The target is the Stress responsive A/B Barrel Domain protein from Pacificibacter.

Target sequence: MIIHSVYCAIRAETEQKKIDAVFAKLEKLVTVCDGLLSFQTGPNIDLEHKSQKFTHGFVMKFDSQSALEAYAVHPDHIAAGGDLVAICEGGGDGIMVFDLAV

Starting minibinder: SKKLKELGEELVRKAGAPLSVIRKILREIEEEVKKEYKGKVLWIPLALATDGKWVANVVFKKGDDIINVTVVVDTAKELVEELEKILEEVEQ

Folding the sequences together gives this model.
């Protein structure tokens, strides 16, 4: 099982409804991508003040590395990823990804 | 550019190669576009999907706007052609 964790530096002026729309598009990928088991997101409470610029994030679970690899090249994921990058500070530099094999 | 044209031609010639070879060429195209269009192109994932479709996504600045374009095509040649069209728009 792979835990795909994504953290993003969304620009401060971005309207909340725009942020919600992008995350809803990402969540819909659960119904589209085989082996994508779950999508979770929530407020970054940043208790220890260590998030740096990364204000938002989400976690996806995949049943296998092959499922993650198919997701990575899936057109719907690629399009949603572009929407996310478009609202991030620094483009692709505003995204940090951890892929943990568990 | 001359380097990008050479990489596009290489992708077309090697479209039937093993996936590792294709991915390497795609990454080289991505890096050359980022270098040549620094400050304009923010994101350019290129992929060969598991169903055999070629995917290009370009996120770029145009004035005060940020534009996200995704194309899905059947061949490496079509991918190169669509990418060229998108990059012409980046320059406008």
């Amino acid at each position: 099982m792979i835990i795909h964790s994504v953290y993003c530096a969304i620009r401060a002026e971005t309207e909340q409804k725009k942020i919600d729309a992008v995350f809803a598009k990402l969540e819909k990928l659960v119904t589209v991508c085989d082996g994508l088991l779950s999508f979770q997101t929530g407020p970054n409470i940043d208790l220890e003040h260590k998030s740096q610029k990364f204000t938002h994030g989400f976690v996806m679970k995949f049943d296998s590395q092959s499922a993650l690899e198919a997701y990575a090249v899936h057109p719907d994921h690629i399009a949603a990823g572009g929407d996310l990058v478009a609202i991030c500070e620094g483009g692709g530099d505003g995204i940090m990804v951890f892929d943990l094999a568990v | 550019s001359k380097k990008l044209k050479e990489l596009g031609e290489e992708l077309v010639r090697k479209a039937g190669a093993p996936l590792s070879v294709i991915r390497k060429i795609l990454r080289e195209i991505e890096e050359e576009v980022k270098k040549e269009y620094k400050g304009k192109v923010l994101w350019i994932p290129l992929a060969l999907a598991t169903d055999g479709k070629w995917v290009a996504n370009v996120v770029f600045k145009k004035g005060d706007d940020i534009i996200n374009v995704t194309v899905v095509v059947d061949t490496a040649k079509e991918l190169v052609e669509e990418l060229e069209k998108i990059l012409e728009e980046v320059e406008q």

Every structure and outcome here is a computed view of the interface, and none was measured in a lab.

## Round 1: Strands 1 and 3

Q: Suppose the binder carries W43Y+A49P+N68V+T70A. Is it predicted to bind more poorly?

A: Yes, far more poorly, with no reliable bound structure. In the starting design, W43 rests on the target's V85 and G92, A49 on its V73, and T70 on its A79. The binder's N68 lies against target G82 and hydrogen-bonds to D83 and the backbone of A79. Valine cannot make those side-chain bonds, and proline tends to disrupt a strand, so either could contribute. The starting design remains the working design.

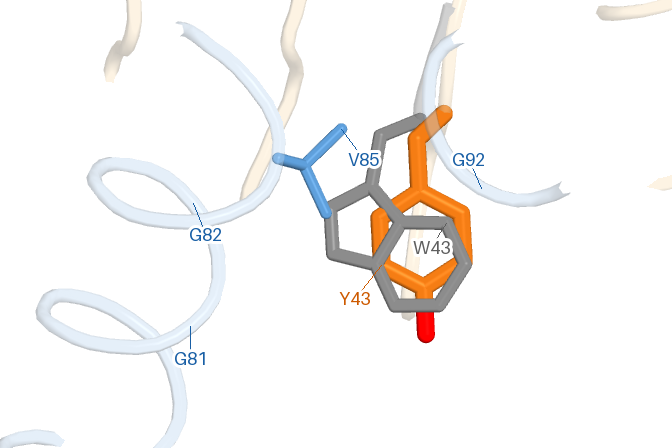
W43Y, laid onto the earlier pose near target G82, V85 and G92, with the old side chain gray, the new one orange and target residues blue. Throughout, dashed lines are the polar contacts of just the one model drawn; the text goes by what most predictions agree on, which may be fewer bonds.

## Round 2: Helix 1 and a loop

Q: What consequence does G8L+V12I+K38P have for predicted binding?

A: It becomes stronger. None of these binder positions keeps a steady contact with the target before or after, so the contacts don't explain the gain. Leucine suits a helix better than glycine does, isoleucine adds hydrophobic bulk, and proline can stiffen a loop, so the fold may be steadier. All three mutations enter the working design.

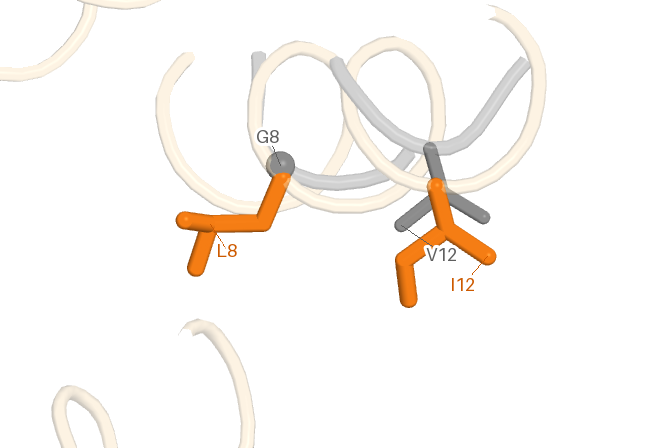
G8L and V12I, with no target residue close enough to draw.

## Round 3: Strands 1 and 2

Q: Would L48S+V55L+V59T bind any differently from the working design in the prediction?

A: Yes, far more weakly, and the binder no longer has a clear placement. Its L48 only grazes target V73, but V55 sits against target P75 and I78, and V59 against G82, V85 and A86. Threonine brings a hydroxyl to that nonpolar patch, while leucine changes the shape at 55. Either might spoil the fit. The working design stays.

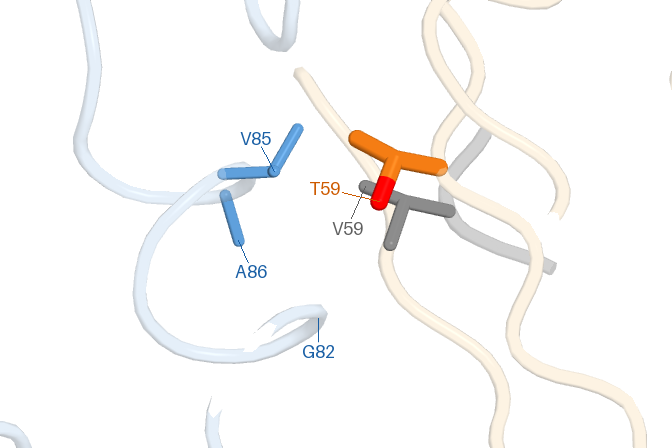
V59T beside target G82, V85 and A86.

## Round 4: Positions 45 and 48

Q: Is P45E+L48V predicted to be better, worse or the same for binding?

A: Better. The binder's P45 hardly reaches target I78, whereas E45 settles against it, presumably through the carbon stretch of its side chain. V48 brushes target V73 just as leucine did. The binder's N68 also regains the hydrogen bond to the target's A79 backbone that it had at the start. Removing proline may let strand 1 sit more naturally, though the two mutations share the credit. Both are carried forward.

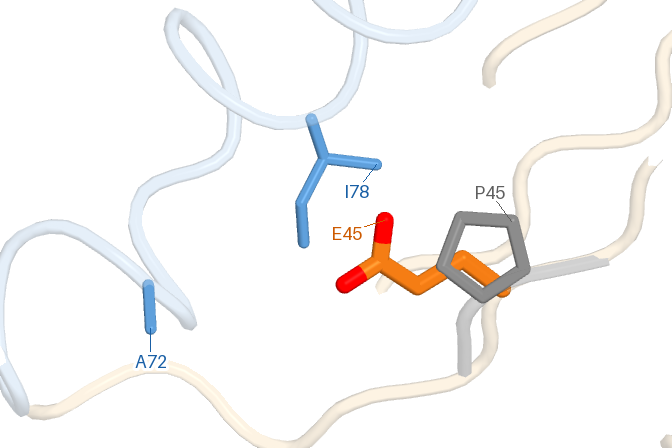
P45E with target A72 and I78.

## Round 5: Positions 48 and 49

Q: Does V48L+A49S gain or lose predicted affinity?

A: Neither; it is about the same. Binder position 48 skims target V73 with either side chain. A49, which by now leans on target P75, keeps that contact as serine, suggesting that either small residue fits. The bond from the binder's N68 to the target's A79 backbone disappears without an evident cost. Neither mutation is adopted.

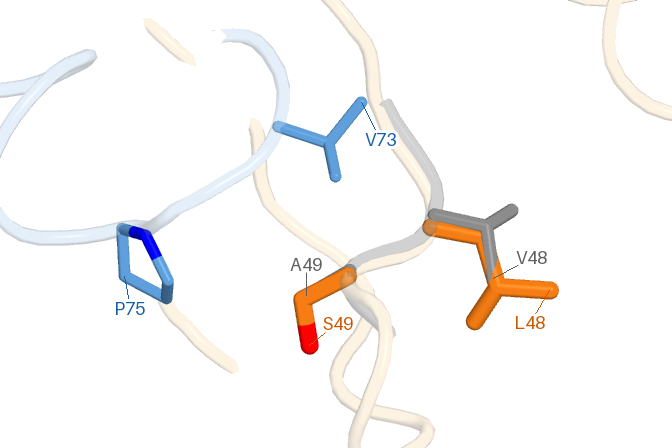
A49S and V48L near target V73 and P75.

## Round 6: Positions 42, 45, 49 and 57

Q: Suppose we add L42G+E45L+A49L+N57Y. Would we expect a poorer binder?

A: Yes, a much poorer one, and its position on the target becomes uncertain. In the working design, L42 just reaches target G92, A49 meets P75, and both E45 and N57 contact I78. Leucine at 49 and tyrosine at 57 may crowd the target's helical surface, while glycine at 42 could loosen the strand. We keep the working design.

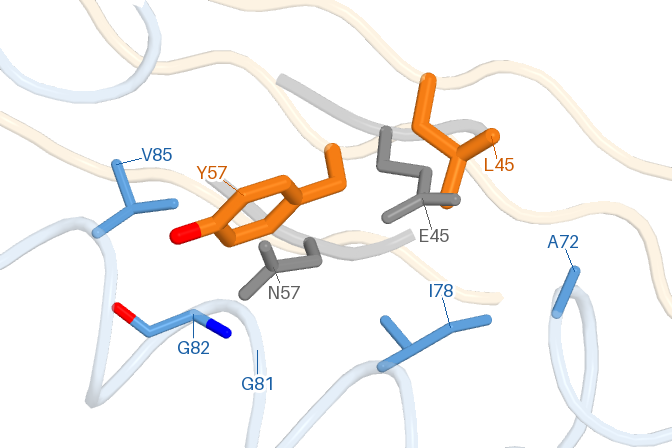
N57Y and E45L with target A72, I78, G81, G82 and V85.

## Round 7: Positions 45 and 66

Q: What does E45L+I66L do to modelled binding?

A: It weakens it. The binder's L45 still contacts target I78, and L66 still contacts target A86, so no lost partner accounts for the drop. Leucine is less at home in a strand than isoleucine, which might matter at 66. The pair is set aside.

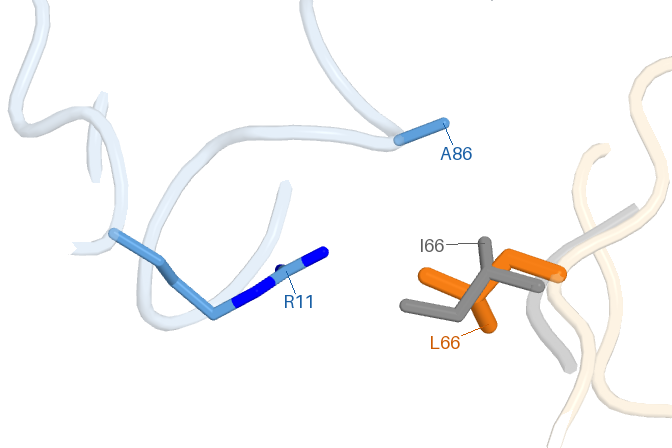
I66L near target R11 and A86.

## Round 8: Two phenylalanines

Q: Would E45F+V48F change predicted binding relative to the working design?

A: Yes, it becomes far weaker. The binder's F45 lies on target I78 as glutamate did, and F48 has the same glancing contact with target V73 as valine. The contacts leave the loss unexplained, but they do show that the larger rings find no new partners. The working design is unchanged.

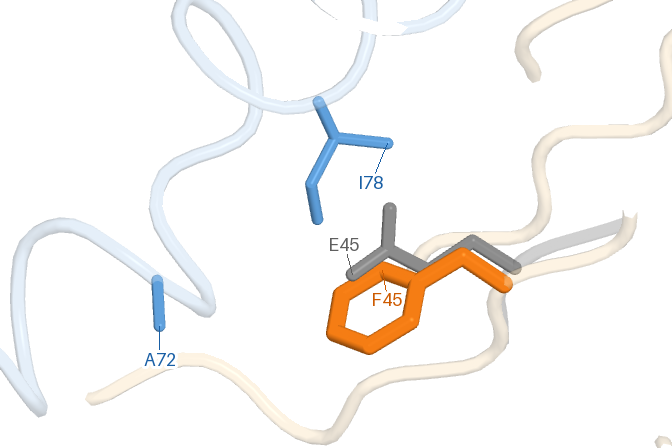
E45F beside target A72 and I78.

## Round 9: Along strand 1

Q: Is L42A+E45Y+A49E expected to bind better, worse or the same?

A: Far worse. Binder position 42 goes from grazing target G92 to sharing a backbone hydrogen bond with it. Y45 keeps target I78 and hydrogen-bonds to the backbone of target A72, while E49 touches V73 as well as P75. However, the binder's T50 loses target A70. A charge against nonpolar V73 and P75 could be costly, and the added contacts evidently don't guarantee a better interface. None of these mutations is kept.

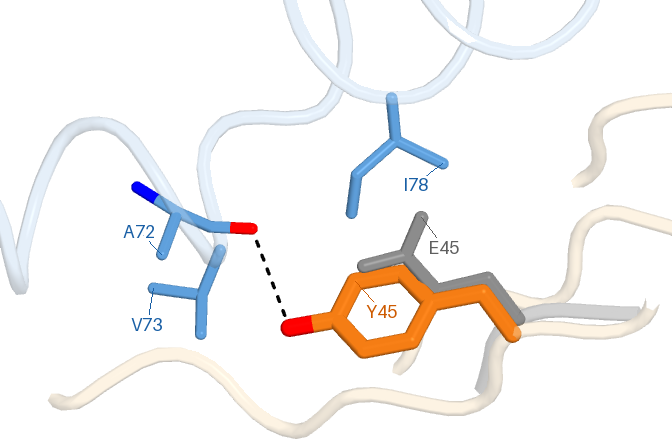
E45Y with target A72, V73 and I78.

## Round 10: Across the sheet

Q: Does the model have L42V+W43F+N57F+I66V gaining or losing affinity?

A: Losing a great deal, with no trustworthy arrangement of the complex. Three mutations shrink binder side chains: L42 at the fringe of target G92, W43 on V85 and G92, and I66 on A86. The fourth puts a ring where N57 meets target I78. Thinner coverage in one area and crowding in another is a plausible reading. The working design stands.

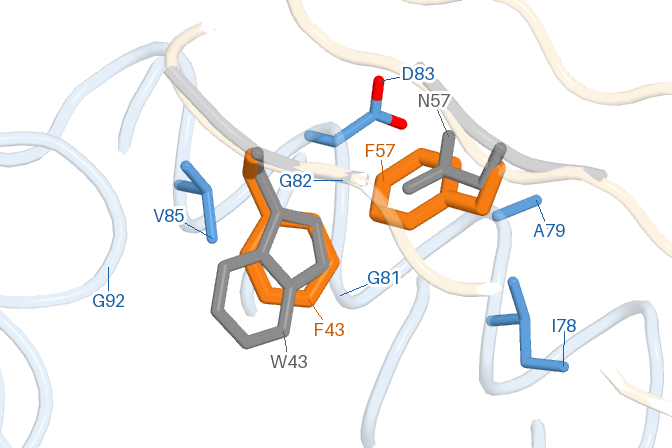
N57F and W43F laid onto the earlier pose, with target I78, G82, V85 and G92 among the residues drawn.

## Round 11: Positions 42, 47, 57 and 66

Q: Suppose L42I+A47L+N57M+I66D is present. Does predicted binding suffer?

A: Yes, severely, and no dependable binding geometry emerges. The binder's L42 has only a marginal contact with target G92, while A47 sits on V73, N57 on I78 and I66 on A86. Leucine and methionine may need more room than 47 and 57 offer, and aspartate replaces a hydrophobic contact with a charge. All four mutations are dropped.

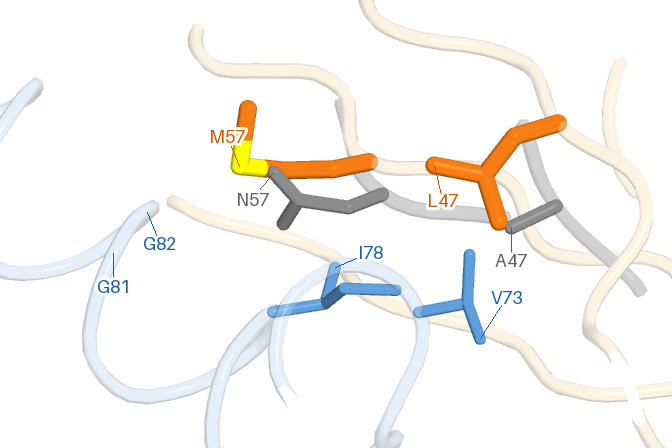
N57M and A47L near target V73, I78, G81 and G82.

## Round 12: Positions 43, 49, 55 and 68

Q: What effect does W43M+A49W+V55K+N68H have on computed binding?

A: It becomes far weaker, and the model cannot place the binder with any assurance. The binder gives up the broad W43 ring on target V85 and G92, and gains a very large side chain where A49 meets P75. Lysine brings charge to V55's spot on target P75 and I78, and histidine may not reproduce N68's hydrogen bonds to target A79 and D83. Any of these could hurt. The working design carries on.

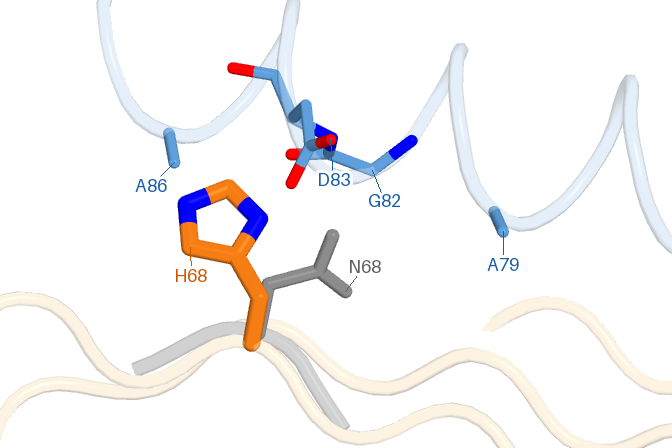
N68H laid onto the earlier pose, beside target A79, G82, D83 and A86.

## Round 13: Positions 42, 43, 57 and 59

Q: Would L42R+W43F+N57A+V59I be predicted to bind any differently?

A: Yes, much more weakly, without a convincing bound structure. Arginine replaces the binder's L42 near target G92, and alanine trims N57 at target I78. W43 and V59 both cover target V85, so shrinking one and enlarging the other may upset a shared fit. The effect of the smaller residue at 57 cannot be separated from the rest. Nothing is carried forward.

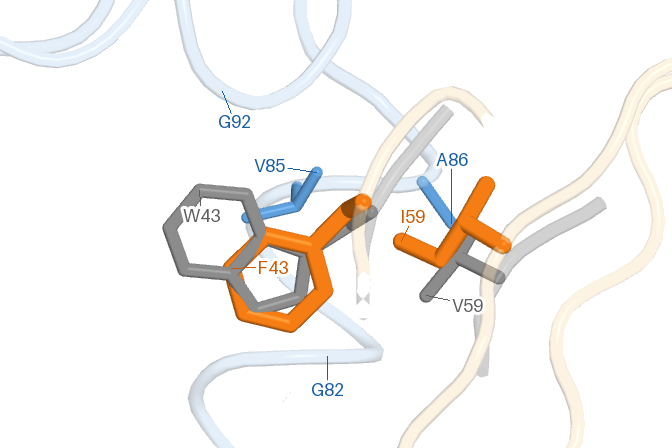
V59I and W43F with target G82, V85, A86 and G92.

## Round 14: Positions 47, 55 and 59

Q: How does A47G+V55Q+V59I compare in predicted binding: better, worse or the same?

A: Far worse, and how the binder would sit is unclear. Glycine removes the methyl group that the binder's A47 offers target V73. Glutamine makes position 55 polar opposite target P75 and I78, and isoleucine adds bulk where V59 meets G82, V85 and A86. These small nonpolar residues may already match the surface closely. The working design is retained.

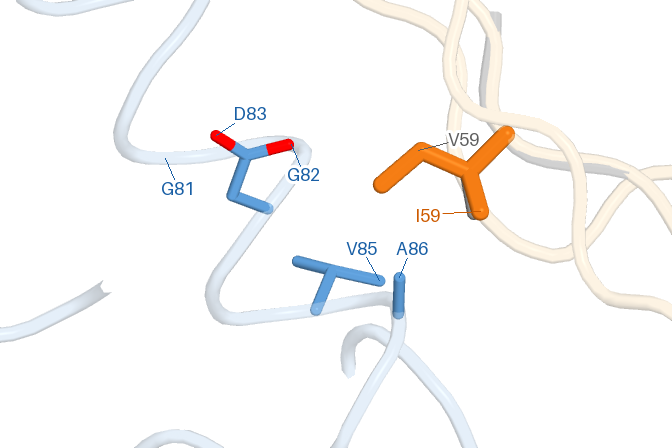
V59I laid onto the earlier pose, near target G82, V85 and A86.

## Round 15: Positions 49, 53, 57 and 85

Q: Does A49S+K53E+N57G+K85E gain or lose modelled affinity?

A: It gains. The binder's S49 keeps target P75, E53 newly brushes that proline, and position 85 in binder helix 3 still has no steady target contact. G57 barely reaches target I78, where asparagine made a fuller contact. Meanwhile, the binder's W43 leaves target G92 and picks up I78 and G82, while holding V85.

Removing the side chain at 57 may give the tryptophan room to lie along the target helix. That is an inference, since the two lysine-to-glutamate mutations also make the binder more negative. All four join the working design.

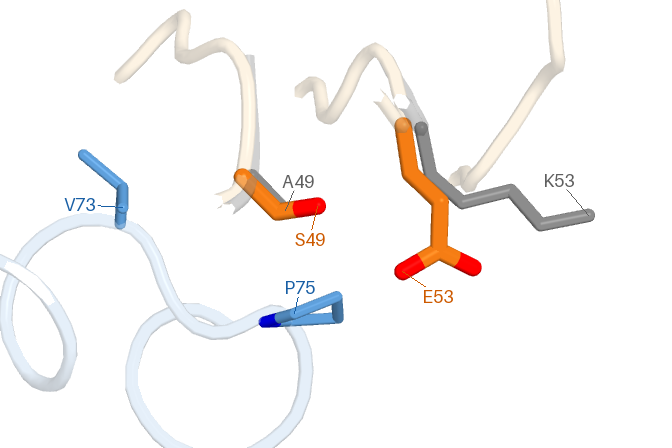
A49S and K53E near target V73 and P75.

## Round 16: Positions 45 and 57

Q: Suppose the binder has E45D+G57F. Is it a poorer binder in the prediction?

A: Yes, far poorer, with no credible placement on the target. Aspartate keeps the charge of the binder's E45 but shortens its reach toward target I78. Phenylalanine fills the space at G57, also next to I78, and may compete with the binder's W43. The pair is not adopted.

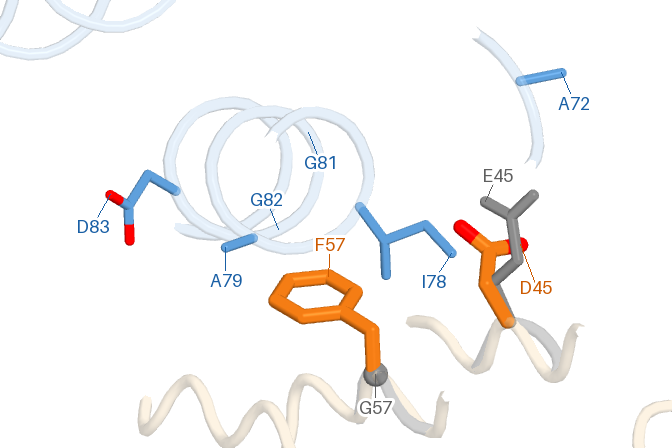
E45D and G57F laid onto the earlier pose, with target A72, I78 and G82 among the residues drawn.

## What this target wants

The best design comes from round 15 and carries G8L+V12I+K38P+P45E+L48V+A49S+K53E+N57G+K85E. It is predicted to bind far better than the start, and its modelled interface is a confident one.

Final sequence: SKKLKELLEELIRKAGAPLSVIRKILREIEEEVKKEYPGKVLWIELAVSTDGEWVAGVVFKKGDDIINVTVVVDTAKELVEELEEILEEVEQ

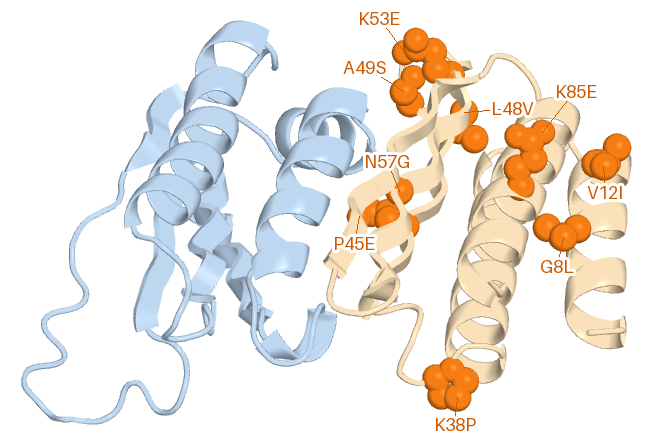
The whole final complex, with the target pale blue, the binder pale orange and side chains that differ from the start as orange spheres.

The predictions favor a binder sheet laid closely against the target's largely nonpolar helical surface, from A70 to A86. Because mutations always came in groups, the preference at any one position is an inference.

At the center, the favored binder has a broad W43 over target I78, G82 and V85, with a tiny G57 nearby. Compact hydrophobic residues surround it: V55 on target P75 and I78, V59 on G82, V85 and A86, and I66 on A86. The binder's V72 and T70 cover target P75 and A79, respectively, and N68 supplies hydrogen bonds to target D83 and the A79 backbone.

Along strand 1 and the following loop, the models prefer E45 against target I78, then small side chains: A47 on V73, serine or alanine at 49 on P75, and T50 on A70. Binder position 48 seems to accept valine or leucine. Mutations away from the interface may help too, as in helix 1 and the loop at 38.

The predictions argue against bulky residues at binder positions 47, 49 and 57, aromatic rings at 45 and 48, and polar or charged replacements at 55, 59 and 66. Every variant that replaces W43, V55, V59 or N68 is predicted to bind far worse, so those are the residues to preserve first.